Q: The target is the E1B protein, small T-antigen, of human mastadenovirus E.

Target sequence: MEIWTVLEDFHKTRQLLENASNGVSYLWRFCFGGDLAKLVYRAKQDYREQFEDILRECPGLFDALNLGHQSHFNQRISRALDFTTPGRTTAAVAFFAFIFDKWSQETHFSRDYQLDFLAVALWRTWKCQRLNAISGYLPVQPLDTLRILSLQQQEDQEENPRAGLDPPAEE

Starting minibinder sequence: SLEELEEKIKEKRKKIEKFFNKAPKPKDEDGELTEEGLKKFEKWWKKFKKSPKYDEMKKLKREFNKLQDEYVEEIEKEQQ

In silico complex, binder last:
Amino acid sequence: MEIWTVLEDFHKTRQLLENASNGVSYLWRFCFGGDLAKLVYRAKQDYREQFEDILRECPGLFDALNLGHQSHFNQRISRALDFTTPGRTTAAVAFFAFIFDKWSQETHFSRDYQLDFLAVALWRTWKCQRLNAISGYLPVQPLDTLRILSLQQQEDQEENPRAGLDPPAEE
Amino acid sequence: SLEELEEKIKEKRKKIEKFFNKAPKPKDEDGELTEEGLKKFEKWWKKFKKSPKYDEMKKLKREFNKLQDEYVEEIEKEQQ
Repeated sequence: MEIWTVLEDFHKTRQLLENASNGVSYLWRFCFGGDLAKLVYRAKQDYREQFEDILRECPGLFDALNLGHQSHFNQRISRALDFTTPGRTTAAVAFFAFIFDKWSQETHFSRDYQLDFLAVALWRTWKCQRLNAISGYLPVQPLDTLRILSLQQQEDQEENPRAGLDPPAEE
Repeated sequence: SLEELEEKIKEKRKKIEKFFNKAPKPKDEDGELTEEGLKKFEKWWKKFKKSPKYDEMKKLKREFNKLQDEYVEEIEKEQQ
């Protein structure tokens, strides 16, 4: 099942986030997660340092989440996501699973509340960007996603900030 | 209610996880996957899939999925 098809469905989005998180056992992910959750989990592990660097540039994020400030999270994080390719979408979902892992260590909110919040944010952001593309409206090009874009290509990886200039598809 | 669904889901998850208690862990103490751990797990998994416990686990997973569908439908309504 393609990652974009999964994001069309809130329930499947929520399941994908949960199954890619550290909150489920390896055995649960192996048995019930499917290939996509394993792929997202692997991307989360492979890009761990890059995701930590991004969060370091968002000071107070978890403080705001713990106060219930959903608009701050959406403005800083959700609107910066890039869903233009399956690879970029995988990285975006992996980043949310990484946020889930980190947030669960710093909050008193239940696991289900955190998962619901992140899944709604991810699902609504996908739907919003998809509707804008269908209507012909130009998408917002947020600066923070340039790092995520540069991390998607392990085989042709570049370690400089200019790697985020897209698309190289003219070739 | 959502609270009742959450509790039922938690109980089903615990019952399903009990089937995994005897499985070899594929990760070391630092949480890293090891080749030896994966081989032991795959051998255990092949035996488990042939056992009647696998069918029992699948039945519980289907019941879990139904509860989760109900829970998610209620969350979805609140987001509209």

A: Every structure and binding outcome here is a computed prediction, with nothing measured.

Q: The first step changes binder Lys27 to Arg and Phe64 to Ile. Lys27, in a loop, touches target Tyr26, and Phe64, in helix 3, touches target Trp28. What happens?

A: Predicted affinity falls sharply, and no reliable complex emerges. Isoleucine may cover Trp28 less well than a ring does, but either mutation could be responsible.

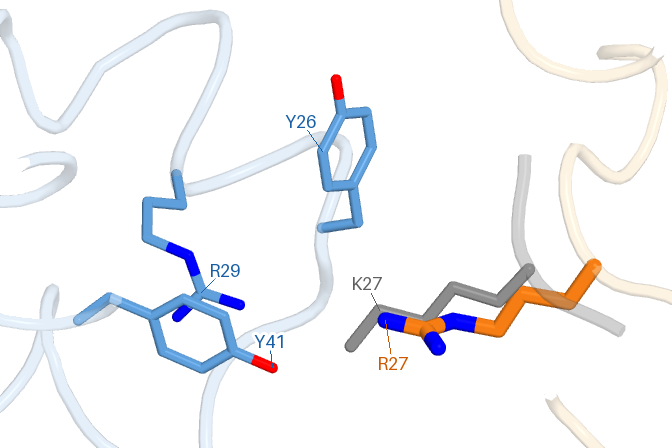
Lys27 to Arg, overlaid on the earlier pose, with the old side chain gray, the new one orange, and target Tyr26, Arg29 and Tyr41 blue. Only one of the repeated predictions is pictured each time, with dashes for its possible hydrogen bonds; the text counts only contacts that most of the models share.

Q: What about Phe20 to Leu in helix 1 with Lys61 to Phe in helix 3? Both original residues touch target Trp28 and Phe32, and Phe20 also reaches Leu27 and Cys31.

A: Predicted binding is reduced, and the pose is uncertain. Leucine may underfill that hydrophobic patch, though the two effects cannot be separated.

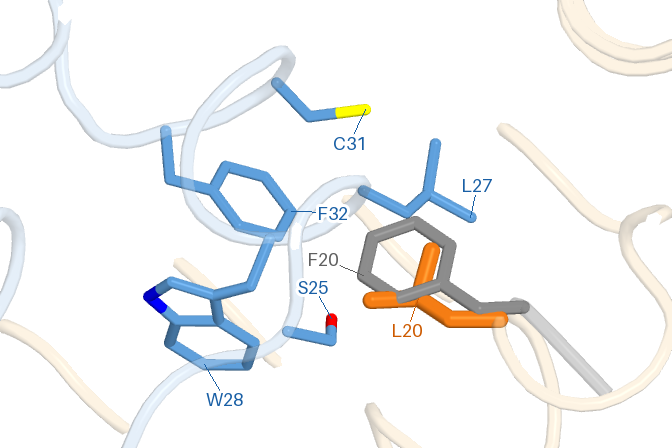
Phe20 to Leu beside target Leu27, Trp28, Cys31 and Phe32.

Q: And Lys61 to Phe paired with Gln68 to Phe? Gln68, in helix 3, hydrogen-bonds to target Glu18.

A: That brings a large predicted loss, with no dependable pose. Phenylalanine cannot make that hydrogen bond, which may contribute. The starting design remains the current lead.

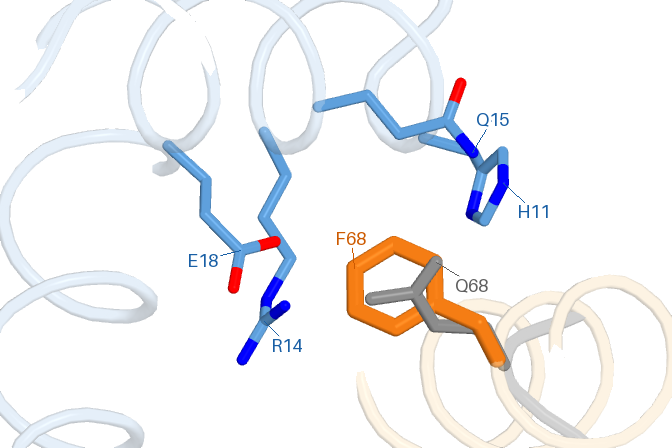
Gln68 to Phe, overlaid on the earlier pose, near target His11, Arg14, Gln15 and Glu18.

Q: Phe41, in helix 2, rests against target Leu27 and Phe30. What does Phe41 to Met do?

A: Predicted affinity rises, and this becomes the current lead. Met41 keeps the Leu27 contact, and binder Trp44 joins it there. Binder Arg13 now touches target Arg111, and binder Glu17 hydrogen-bonds to the backbone of target Ser25. A flexible side chain may let the surrounding surfaces settle closer.

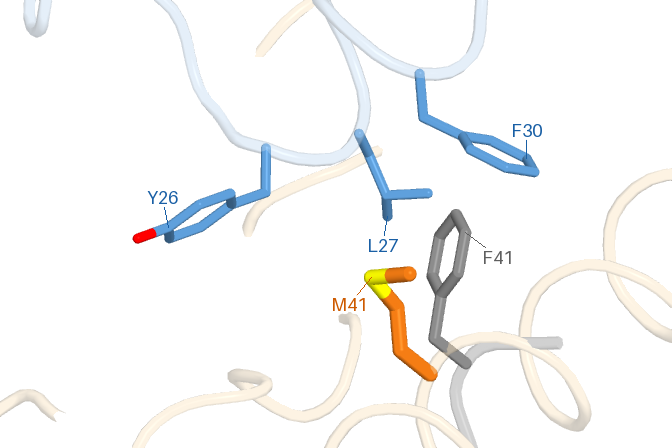
Phe41 to Met beside target Tyr26, Leu27 and Phe30.

Q: With Met41 in place, how does Phe20 to Tyr fare among target Leu27, Trp28, Cys31 and Phe32?

A: Predicted affinity is much lower, and the binder cannot be placed reliably. The added hydroxyl is probably costly to bury among these nonpolar side chains.

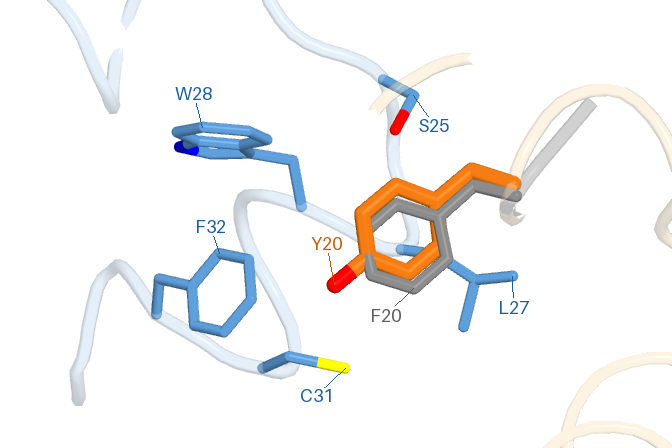
Phe20 to Tyr, overlaid on the earlier pose, with target Leu27, Trp28, Cys31 and Phe32.

Q: Ile16, in helix 1, lies against target Trp28 and Phe32. What about Ile16 to Lys?

A: Predicted binding is greatly reduced. There is no trustworthy pose to inspect, but a charge likely suits this sheltered aromatic surface poorly.

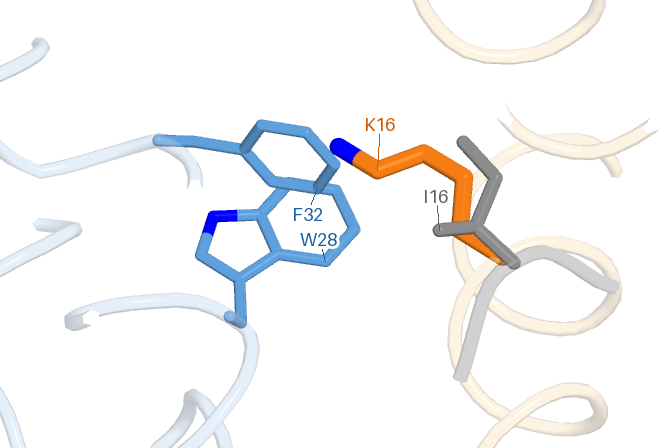
Ile16 to Lys, overlaid on the earlier pose, by target Trp28 and Phe32.

Q: Suppose Ile16 to Leu comes with Lys61 to Phe, changing two residues that touch both those rings?

A: Predicted affinity falls. Leu16 touches only Trp28 and Phe61 only Phe32, while binder Glu17 loses its bond to the target backbone. The pair may fit the rings less snugly.

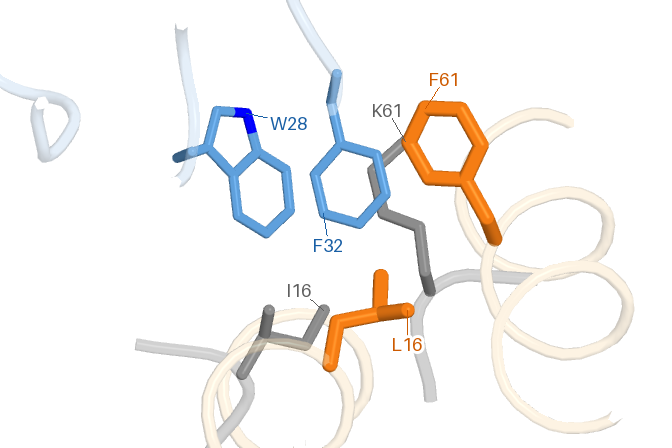
Ile16 to Leu and Lys61 to Phe against target Trp28 and Phe32.

Q: The next step combines Arg13 to Asp and Ala23 to Phe. Arg13, in helix 1, forms a salt bridge with target Glu18 and touches Trp28 and Arg111. Ala23, in the binder's loop, just grazes target Leu27.

A: The predicted loss is large, and the pose is unresolved. Aspartate could repel Glu18, or phenylalanine could crowd Leu27.

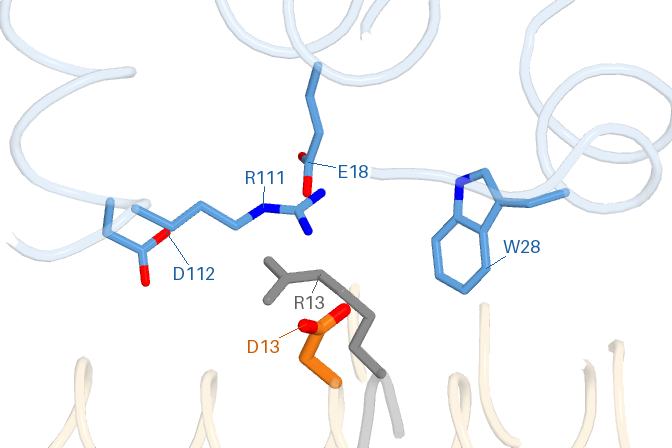
Arg13 to Asp, overlaid on the earlier pose, among target Glu18, Trp28, Arg111 and Asp112.

Q: Glu17, in helix 1, touches target Trp28 and hydrogen-bonds to both the backbone and side chain of Ser25. How does Glu17 to Gln compare?

A: Predicted affinity falls steeply. Gln17 still touches Trp28 but makes neither bond, suggesting that Ser25 is best matched by a carboxylate with its two acceptor oxygens.

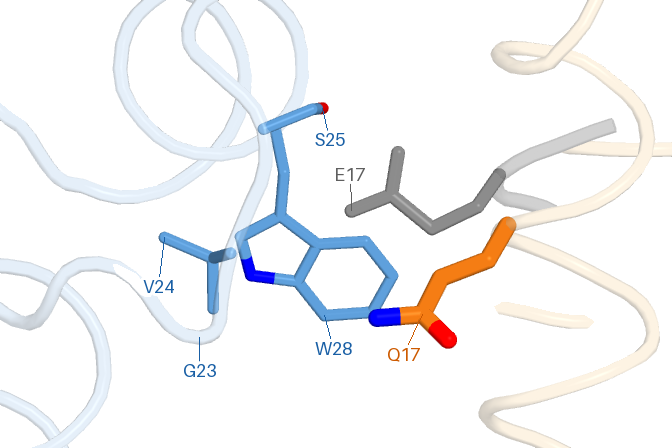
Glu17 to Gln near target Gly23, Val24, Ser25 and Trp28.

Q: What does Lys61 to Phe do alone, where lysine touches target Trp28 and Phe32?

A: Predicted binding is strongly reduced. Phe61 touches both rings, but binder Glu17 loses both bonds to target Ser25, so the bulkier residue may shift the binder. The loss was milder alongside Leu16, hinting that neighbors affect the cost.

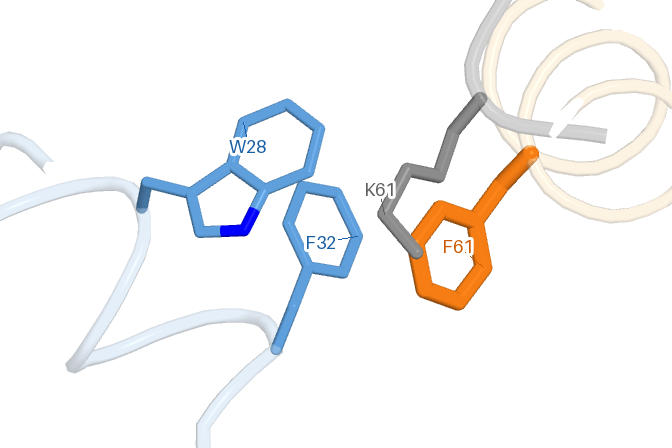
Lys61 to Phe beside target Trp28 and Phe32.

Q: What about Leu33 to Ile with Gln79 to Met? Leu33, in the loop, touches target Tyr26. Gln79, in helix 3, touches target Val120 and hydrogen-bonds to Arg124.

A: Predicted binding is improved, and both mutations join Met41 in the current lead. Ile33 still touches Tyr26, while Met79 meets target Phe10, Val120 and Trp123. Those nonpolar groups plausibly suit methionine, though this step alone cannot assign credit.

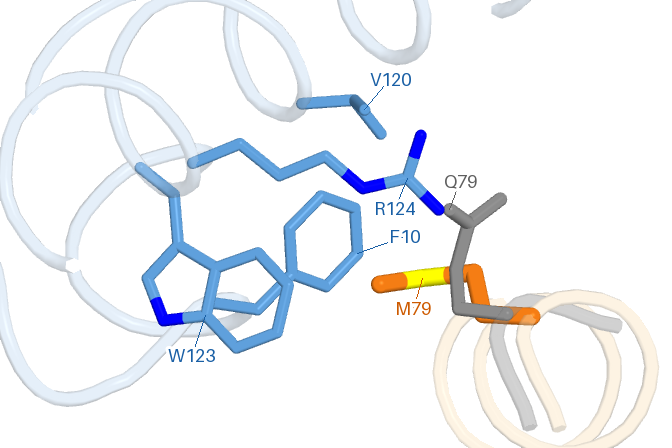
Gln79 to Met with target Phe10, Val120, Trp123 and Arg124.

Q: From there, what follows Arg13 to Glu plus Ile33 to Val? Arg13 still pairs with target Glu18, and Ile33 rests on target Tyr26.

A: Predicted affinity is far lower. Val33 keeps its contact, and Glu13 forms a salt bridge with target Arg111 instead, but binder Glu17 loses its bond to the target backbone. The new charge pair apparently cannot offset what these mutations disturb.

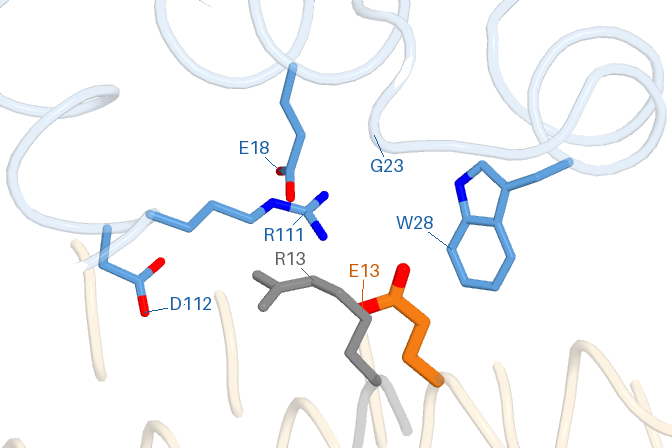
Arg13 to Glu among target Glu18, Trp28, Arg111 and Asp112.

Q: And Arg13 to Ala alone, trimming the side chain that reaches target Glu18, Trp28 and Arg111?

A: There is a predicted loss. Ala13 hardly reaches Trp28, and binder Trp44 and Trp45 lose contact with target Leu27. Arginine's length may help seat the binder.

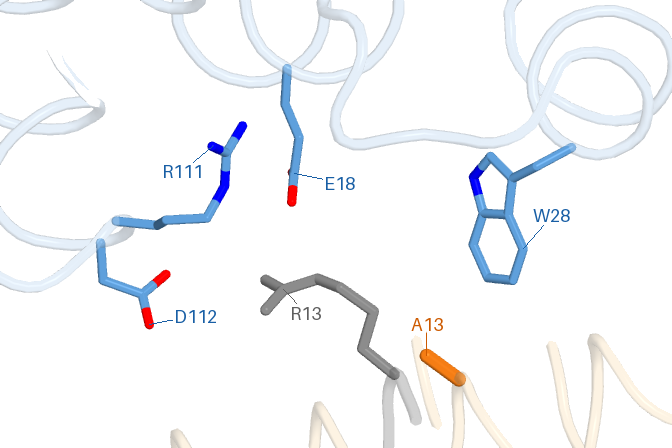
Arg13 to Ala near target Glu18, Trp28, Arg111 and Asp112.

Q: What if Ile33 to Leu restores the original residue against target Tyr26?

A: Predicted binding is essentially unchanged, and the current lead keeps Ile33. Leucine touches Tyr26 too. Since the two seem interchangeable, Met79 probably accounts for the earlier predicted gain.

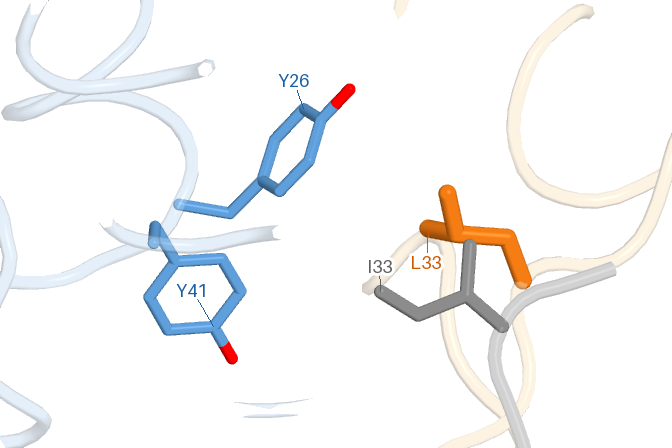
Ile33 to Leu beside target Tyr26 and Tyr41.

Q: Phe64, in helix 3, leans on target Trp28. How does Phe64 to Tyr fare?

A: Predicted affinity is higher, making this the current lead. Tyr64 keeps the Trp28 contact and hydrogen-bonds to target Glu18, which loses its salt bridge with binder Arg13. Binder Gln68 also gains a bond to target Arg14. Tyrosine likely suits this border between aromatic and polar surfaces.

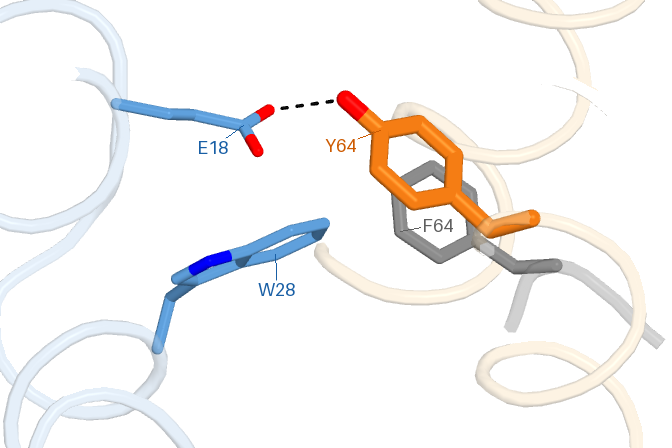
Phe64 to Tyr with target Glu18 and Trp28.

Q: Asp69, also in helix 3, hydrogen-bonds to target His11. What about Asp69 to Gly?

A: Predicted affinity stays about level, and Asp69 is retained. Gly69 makes no consistent target contact, so that bond probably contributes little.

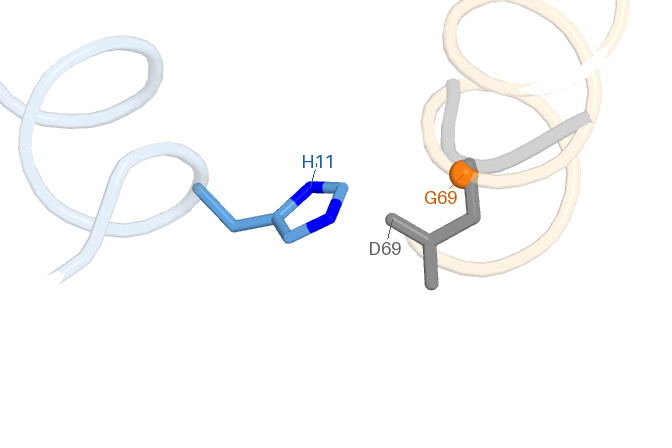
Asp69 to Gly beside target His11.

Q: Which design is best overall?

A: The one combining Leu33 to Ile, Phe41 to Met, Phe64 to Tyr and Gln79 to Met. Its predicted affinity is far higher than the starting design's, and its interface is modelled with confidence.

Its sequence: SLEELEEKIKEKRKKIEKFFNKAPKPKDEDGEITEEGLKKMEKWWKKFKKSPKYDEMKKLKREYNKLQDEYVEEIEKEMQ

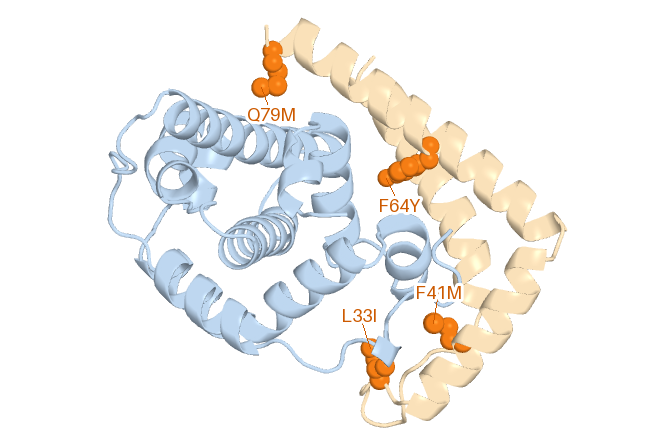
The whole final complex, with the target pale blue, the binder pale orange, and side chains that differ from the start as orange spheres.

Q: So what does this target want from a binder?

A: The predictions favor close nonpolar packing around target Leu27, Trp28, Cys31 and Phe32, supplied by binder Ile16, Phe20 and the slender chain of Lys61. Around that core, they favor a carboxylate at binder position 17 for target Ser25, a long arginine at 13, and a tyrosine at 64 that reaches both target Trp28 and Glu18. Flexible, nonpolar methionine is preferred at binder positions 41 and 79, although Met79's partner is less certain, shifting to target Tyr113 in the final model. Binder position 33 accepts leucine or isoleucine, and 69 can do without its hydrogen bond.

On the binder, the predictions disfavor lysine at 16, a hydroxyl at 20, an amide at 17, phenylalanine at 61, and alanine or probably an acid at 13. Adding a hydroxyl to phenylalanine is favored at 64, where a polar partner is within reach, and strongly disfavored at 20, in the hydrophobic core.